Engineer: Which surface does the binder cover? The target is the small ribosomal subunit protein bS20 from Planctomycetota, and the binder is a nanobody.

Target sequence: MSKEPPVPNTESAKKRVRQNVKRNALNNWRKRQVKDQVKAFLTAVHDRDVKGAEAAFSKTVAVLDKVASTSTLHKNTVSRRKSRLHKRLKALQGAGAGATK

Starting nanobody: QVQLVESGGGSAQPGGSLRLSCAVSGSVDLIINGGWFRQAPGKQRELVARISVITGKINYADSVKGRFTISRDNGWNTVYLQSNSLKPEDSAVYYCNVIVFDLFDFPEYDYWGQGTQVTVSS

Predicted complex (target, then binder):
């Protein structure tokens, strides 16, 4: 198993290395966007801001779906992550309406 | 992972003041909330003050409103509790707490310091 990237020695090898660098930078940028949106959502949940949490949930789902469409994360991972966040939103919404069980 | 170390506890007279500090190290960019809790002997641990990392929203226990102030530095490396007009009822072990989320499927974890004793003479 090679733990080091291949050293480019042809134009095809140089192109592959350059393309991999661009893809890694884009994937890292998308991962940071997911982190930022999840942090914003969880913050709204902990602040008990129901409307803010609903808006942040919608934005977070949109980012996760975009990540799935670009193959940055597997669709099963994205679906599981959306489900976990949705449970948090439902719990917050139920606590706000707790008398109506 | 984060580590929390409290300081600034000790003895005070009624009406006195103490400033508690909580040094925070580790993955501070994953913190969503920070706060202070306290526990007196034989009682449950209770919230004293909490501050949201992103919004700065603050919640205080009713028993400390107007007397205690929570704050933090810009990097979340230190969280403070300025405790004024101290009463004997404020005597407790004070714990710093942060809530951190993990990027793998987004579980949340509470991290606690070891605690610092505050004693207000009766």
């Amino acid at each position: 198993m090679s733990k080091e990237p291949p050293v480019p020695n042809t134009e095809s090898a140089k192109k592959r290395v350059r393309q991999n660098v661009k893809r890694n930078a884009l994937n890292n940028w998308r991962k940071r966007q997911v982190k930022d949106q999840v942090k914003a959502f969880l913050t709204a949940v902990h602040d008990r801001d129901v409307k803010g949490a609903e808006a942040a949930f919608s934005k977070t789902v949109a980012v996760l779906d975009k990540v799935a469409s670009t193959s940055t994360l597997h669709k099963n991972t994205v679906s599981r992550r959306k489900s976990r966040l949705h449970k948090r939103l439902k719990a917050l919404q139920g606590a706000g309406a707790g008398a109506t069980k | 992972q984060v580590q929390l170390v409290e300081s600034g506890g000790g003895s005070a007279q009624p009406g006195g003041s103490l400033r508690l500090s909580c040094a925070v190290s580790g993955s501070v960019d994953l913190i969503i909330n920070g706060g202070w809790f306290r526990q007196a002997p034989g009682k449950q641990r209770e919230l004293v003050a909490r501050i949201s990392v992103i919004t700065g929203k603050i919640n205080y226990a009713d028993s400390v409103k107007g007397r205690f102030t929570i704050s933090r530095d810009n990097g979340w490396n230190t969280v403070y509790l300025q405790s004024n007009s101290l009463k004997p009822e404020d005597s407790a072990v004070y714990y710093c707490n942060v809530i951190v989320f993990d990027l793998f499927d987004f579980p949340e974890y509470d991290y606690w310091g070891q605690g610092t004793q505050v004693t207000v003479s009766s």

Analyst: It covers a helical face where the target's Val38, Leu42 and Leu85 form a hydrophobic patch. Lys35, Lys39, Arg81, Arg84 and Arg88 add positive charge, and His46 and Asp47 lie at one end. Every structure and outcome here is computed, not measured. Numbering is sequential along each chain, without an antibody scheme.

Engineer: The first mutant has glutamate in place of both Phe104 and Pro107 in CDR3. Phe104 only grazes the target's Arg80 and Arg81, and Pro107 has no lasting contact. How does it fare?

Analyst: It comes out ahead in the prediction and becomes the best design so far. Glu104 forms a salt bridge and a backbone hydrogen bond with the target's Arg81, while Glu107 packs against Arg84 and pairs with its charge. The pose shifts, and the binder's Asp29 loses its salt bridge to the target's Lys35. Matching acids to arginines probably helps, though neither change can take the credit alone.

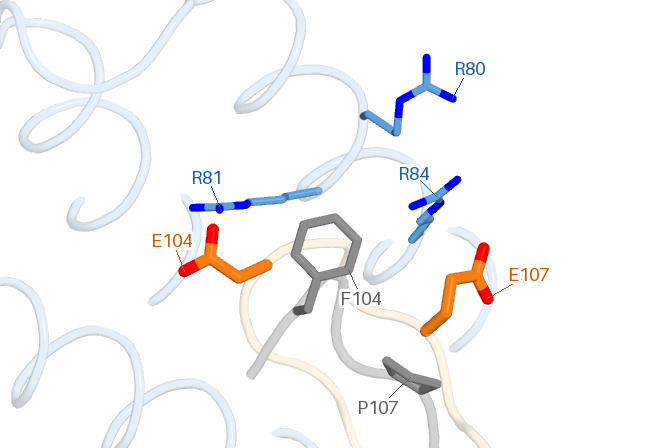
Glutamate in place of Phe104 and Pro107, near the target's Arg80, Arg81 and Arg84, with old side chains gray, new ones orange and target residues blue. In every panel, a dashed line is a polar contact in that particular model; the discussion ignores those that don't recur across predictions.

Engineer: What about aspartate in place of Glu104, the partner of the target's Arg81, with arginine in place of Phe106? That ring rests against the target's Val38, Leu64, Arg81, Arg84 and Leu85.

Analyst: The pair is predicted to be very harmful, and no reliable pose emerges. Arginine would bring positive charge into a greasy pocket edged by arginines, and the shorter aspartate may struggle to reach Arg81.

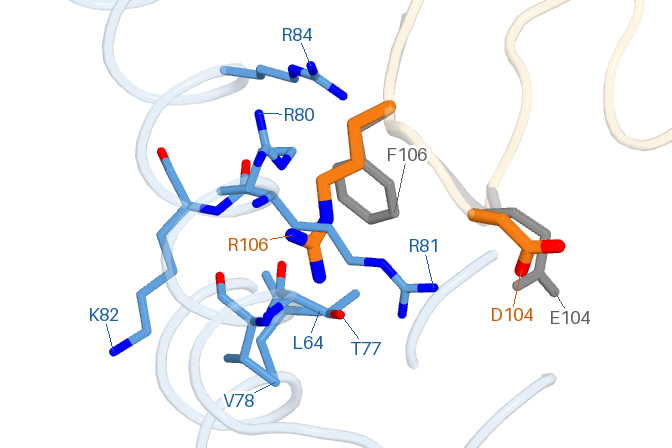
Arginine in place of Phe106 and aspartate in place of Glu104, overlaid on the earlier pose near the target's Leu64, Arg81 and Arg84.

Engineer: And histidine in place of Phe106, with glycine in place of Ile54? That CDR2 isoleucine lies against the target's Leu42 and Thr43.

Analyst: This mutant falls far behind in the prediction, with no trustworthy placement. Glycine removes a side chain, and histidine is smaller and more polar than phenylalanine, so both sites may lose hydrophobic packing.

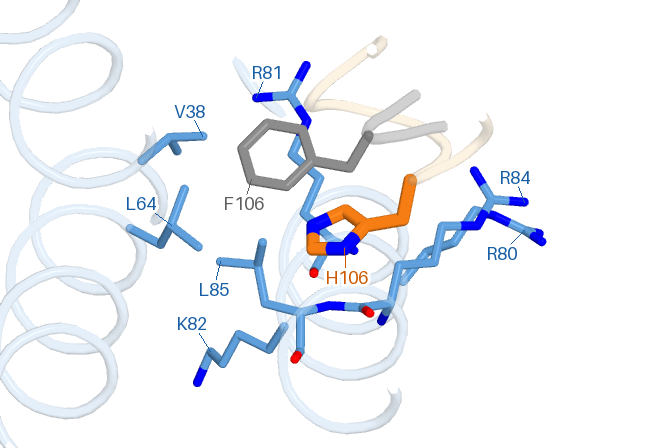
Histidine in place of Phe106, overlaid on the earlier pose near the target's Val38, Leu64, Arg81 and Leu85.

Engineer: Suppose we have leucine in place of Phe101, which touches the target's Val38 and Leu42, and again aspartate in place of Glu104.

Analyst: That is predicted to be very harmful too, and the pose is uncertain. Leucine may cover the patch less fully than a ring, but the shortened acid could equally be responsible.

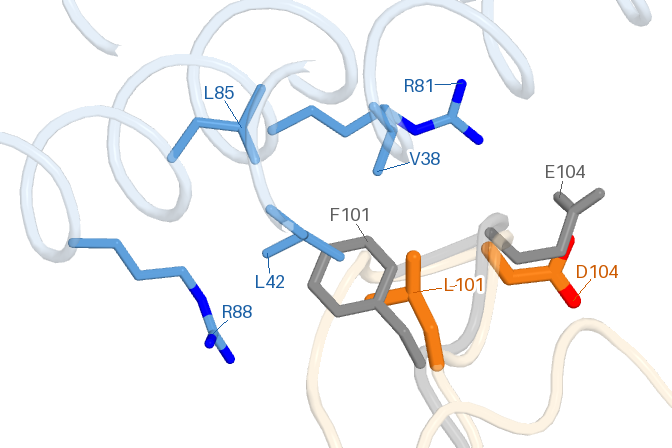
Leucine in place of Phe101 and aspartate in place of Glu104, overlaid on the earlier pose near the target's Val38, Leu42 and Arg81.

Engineer: How about valine in place of Ile54, beside the target's Leu42 and Thr43, with arginine in place of the pocket residue Phe106?

Analyst: It comes out far behind in the prediction, without a dependable pose. Valine only trims a carbon, so I suspect the arginine, which now features in two poor mutants, though never alone.

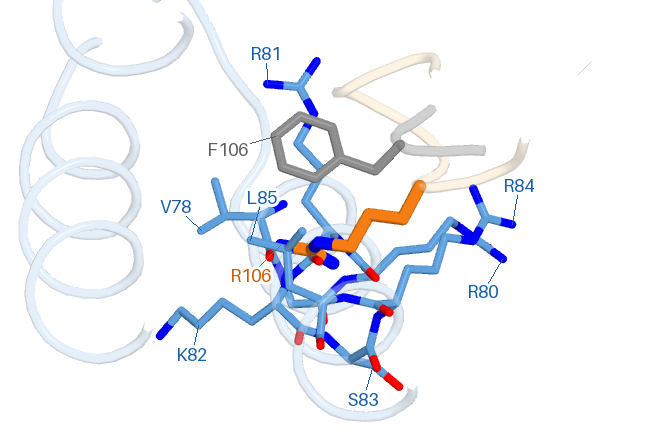
Arginine in place of Phe106, overlaid on the earlier pose near the target's Arg81, Arg84 and Leu85.

Engineer: Then take leucine in place of Phe106 in that pocket, and leucine in place of Ile32, a CDR1 residue that brushes the target's His46.

Analyst: The combination is predicted to be very harmful, again with no convincing pose. Hydrophobicity alone may not suffice at position 106, where a broad, flat ring could fit best. The change at position 32 might also disturb CDR1.

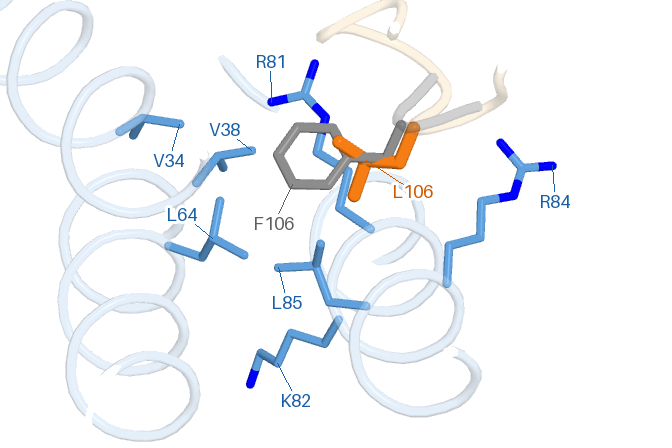
Leucine in place of Phe106, overlaid on the earlier pose near the target's Val38, Leu64 and Leu85.

Engineer: What happens with leucine in place of Ile54 and aspartate in place of Glu108? Ile54 meets the target's Leu42 and Thr43, and Glu108 leans on its Arg88 in a salt bridge.

Analyst: This is predicted to be helpful, and both changes join the best design so far. Leu54 keeps the old contacts and also reaches the target's His46. Asp108 retains the salt bridge, packs on the target's Ser2 and makes a backbone-to-backbone hydrogen bond with its Lys3. Different branching at 54 and a shorter acid at 108 may each improve the fit.

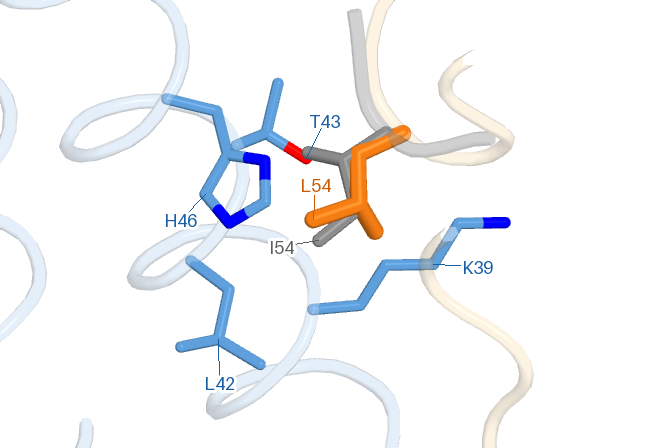
Leucine in place of Ile54, with the old binder overlaid on the new pose, beside the target's Lys39, Leu42, Thr43 and His46.

Engineer: Consider tyrosine in place of that Asp108, with glutamate in place of Asp110, which hydrogen-bonds to the target's Ser2 and the backbone of its Lys3.

Analyst: The mutant comes out behind in the prediction. Tyr108 packs on the target's Arg88 but cannot form a salt bridge, and Glu110 merely skims its Lys101. The binder's Glu107 picks up Arg88, while Phe101 loses it. Both changed positions let go of the target's N-terminal tail, which may contribute to the drop.

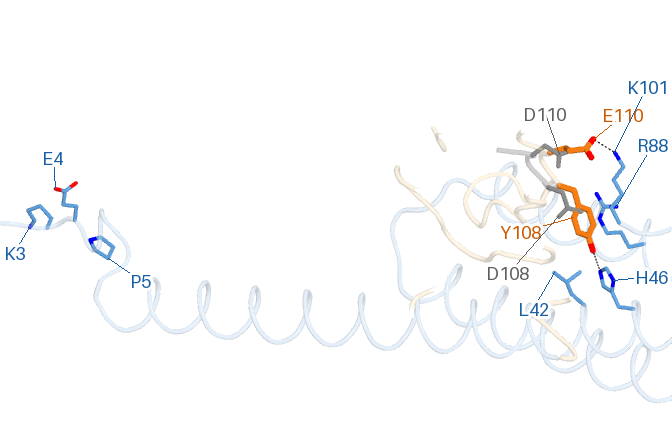
Tyrosine in place of Asp108 and glutamate in place of Asp110, near the target's Lys3, Arg88 and Lys101.

Engineer: What of aspartate in place of Thr55 alone? This CDR2 threonine sits against the target's His46.

Analyst: It is predicted to be very harmful. Asp55 still touches His46, but the pose moves and the binder's Leu54 loses the target's Thr43. Repulsion from the target's nearby Asp47 is a plausible cause.

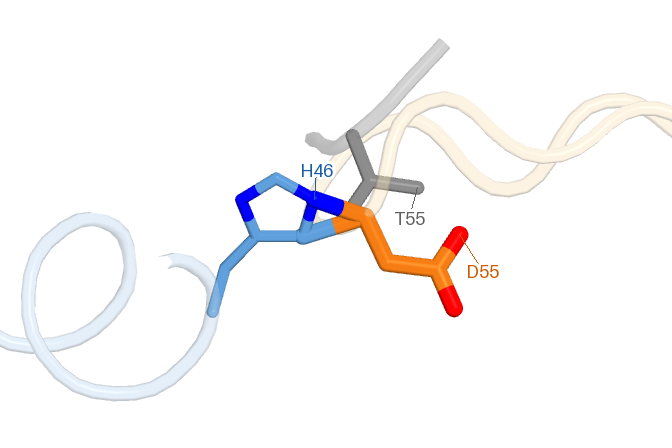
Aspartate in place of Thr55, with the old binder overlaid on the new pose, beside the target's His46.

Engineer: And valine in place of Tyr111, which packs on the target's Pro5 from the end of CDR3?

Analyst: That lands far behind in the prediction. Val111 has no steady partner, and the binder shifts, with Leu54 leaving the target's Leu42 and His46 while Ile32 meets Leu42. The tyrosine may brace CDR3 as well as touching the tail, which could explain such distant effects.

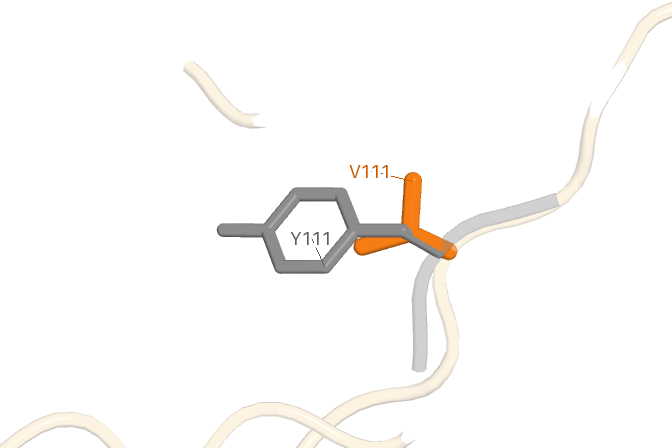
Valine in place of Tyr111, with the old binder overlaid on the new pose and no target residue close enough to draw.

Engineer: Take glycine in place of Ser27, which has no regular target contact, and tyrosine in place of Leu54, which covers the target's Leu42, Thr43 and His46.

Analyst: Together they are predicted to be very harmful. Gly27 stays out of contact, and Tyr54 touches the target's Lys39 and Thr43 but not Leu42 or His46. Elsewhere, the binder's Ile32 gains His46 and Phe106 a backbone hydrogen bond to Arg88. The tyrosine may be too bulky for leucine's niche, or glycine may loosen CDR1.

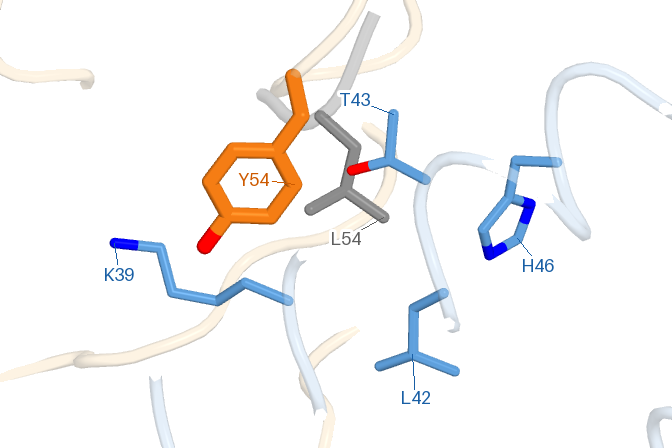
Tyrosine in place of Leu54, near the target's Lys39, Leu42, Thr43 and His46.

Engineer: How does asparagine in place of Ser52 do? That CDR2 serine hardly reaches the target's His46.

Analyst: It comes out ahead in the prediction, giving a new best design so far. Asn52 hydrogen-bonds to His46, so the longer polar side chain seems to close a gap. As the only change, it earns the credit.

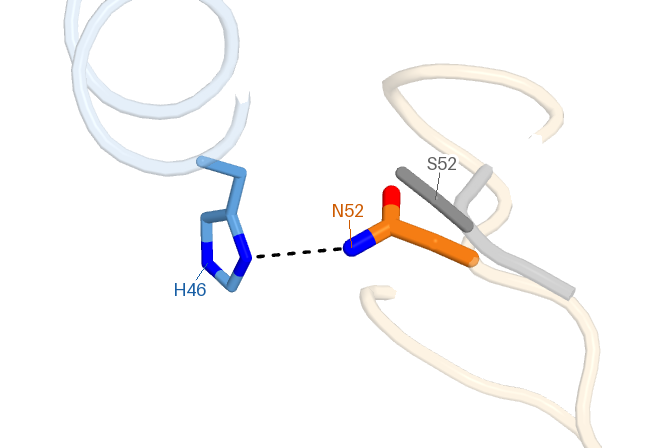
Asparagine in place of Ser52, beside the target's His46.

Engineer: What about glutamine in place of Thr55, which now rests on the target's His46 and Asp47?

Analyst: That is predicted to be harmful, even though Gln55 hydrogen-bonds to both and still packs on His46. The binder's Leu54 loses the target's Lys39. Since glutamine is neutral, charge cannot be the whole story at position 55, and threonine's compact, branched shape may matter.

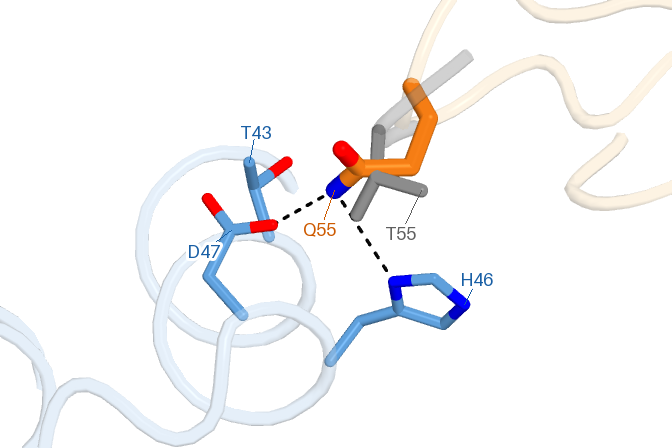
Glutamine in place of Thr55, near the target's Thr43, His46 and Asp47.

Engineer: Suppose we have proline in place of Lys57, which lightly touches the target's His46 and Asp47, and tryptophan in place of Asp108, the partner of its Arg88.

Analyst: This comes out far behind in the prediction. Pro57 has no stable contact, and Trp108 packs on the target's Leu42 and Arg88 without the salt bridge. The pose shifts, and the binder's Leu54, Ile99 and Phe101 lose His46, Ser2 and Arg88 respectively. The large ring may crowd the interface, while proline could distort CDR2.

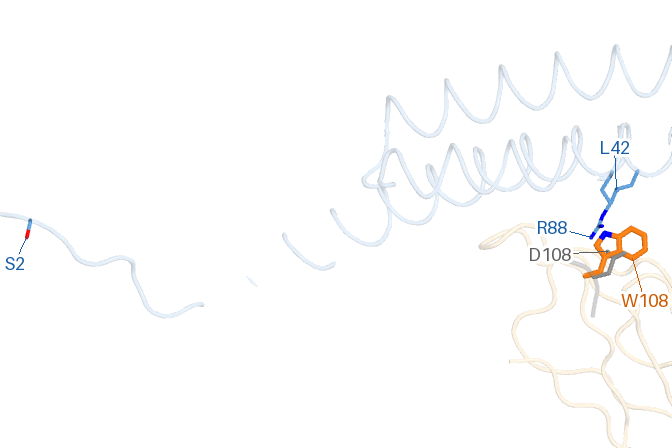
Tryptophan in place of Asp108, near the target's Ser2, Leu42 and Arg88.

Engineer: And tyrosine in place of Leu54, with asparagine in place of Phe101? Leu54 now spans the target's Lys39, Leu42, Thr43 and His46, and Phe101 its Val38, Leu42, Leu85 and Arg88.

Analyst: The pair is predicted to be very harmful, leaving no credible pose. A small amide would cover the hydrophobic patch poorly, and tyrosine at 54 has already appeared in a poor mutant, so both are suspect.

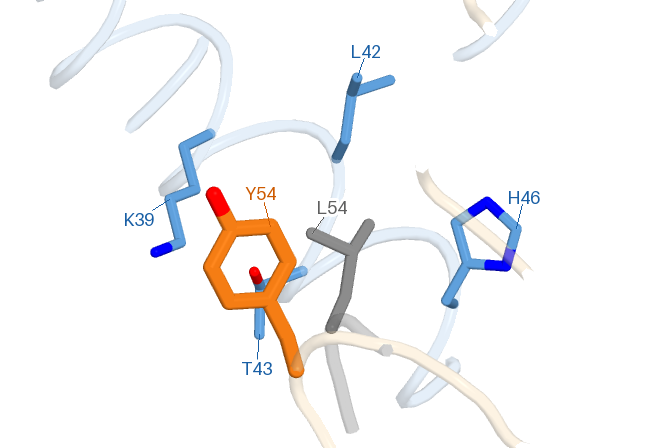
Tyrosine in place of Leu54, overlaid on the earlier pose near the target's Lys39, Leu42, Thr43 and His46.

Engineer: What about just tyrosine in place of Phe101, on that same patch?

Analyst: It comes out behind in the prediction. Tyr101 keeps the target's Val38, Leu42 and Arg88 but loses Leu85. The added hydroxyl probably suits these nonpolar surroundings poorly and displaces the ring.

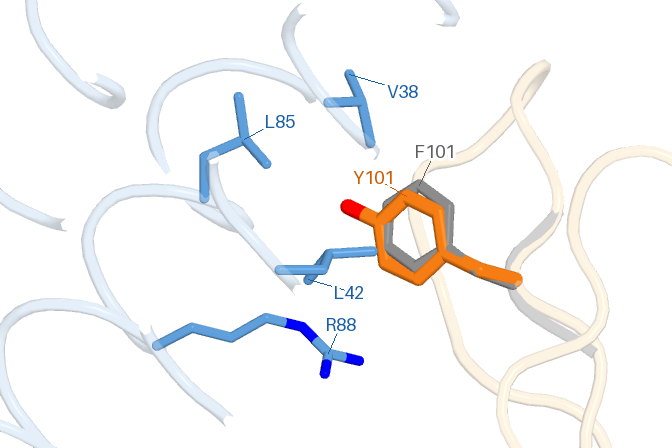
Tyrosine in place of Phe101, near the target's Val38, Leu42, Leu85 and Arg88.

Engineer: Which design is best overall?

Analyst: The one carrying Asn52, Leu54, Glu104, Glu107 and Asp108. It comes out far ahead of the start in the prediction, with a confidently modelled interface.

Final sequence: QVQLVESGGGSAQPGGSLRLSCAVSGSVDLIINGGWFRQAPGKQRELVARINVLTGKINYADSVKGRFTISRDNGWNTVYLQSNSLKPEDSAVYYCNVIVFDLEDFEDYDYWGQGTQVTVSS

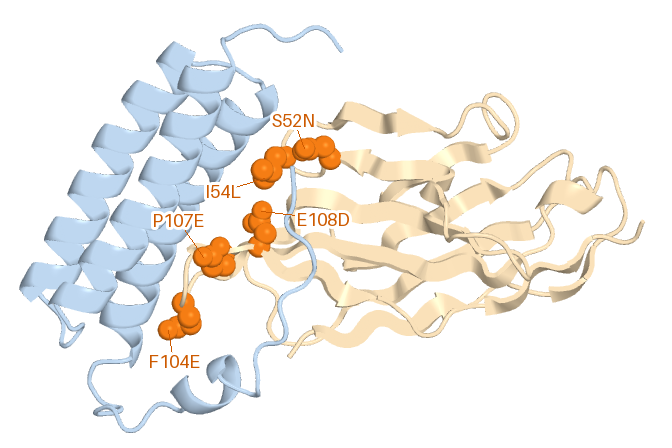
The whole final complex, with the target pale blue, the binder pale orange and side chains that differ from the start as orange spheres.

Engineer: So what does this target want from a binder?

Analyst: The predictions favor a hydrophobic center flanked by acids. The binder's Phe101 and Phe106 cover the patch around the target's Val38 and Leu85, while Glu104, Glu107 and Asp108 pair with Arg81, Arg84 and Arg88 respectively. In CDR2, they favor leucine at 54 against the target's Leu42 and Thr43, asparagine at 52 to hydrogen-bond with His46, and threonine at 55. Tyr111 is also worth keeping.

Single changes argue against aspartate or glutamine at 55, tyrosine at 101 and valine at 111. Less certainly, because the changes come in pairs, the predictions discourage replacing Phe106, shrinking Phe101, shortening Glu104 or putting large rings at 54 and 108.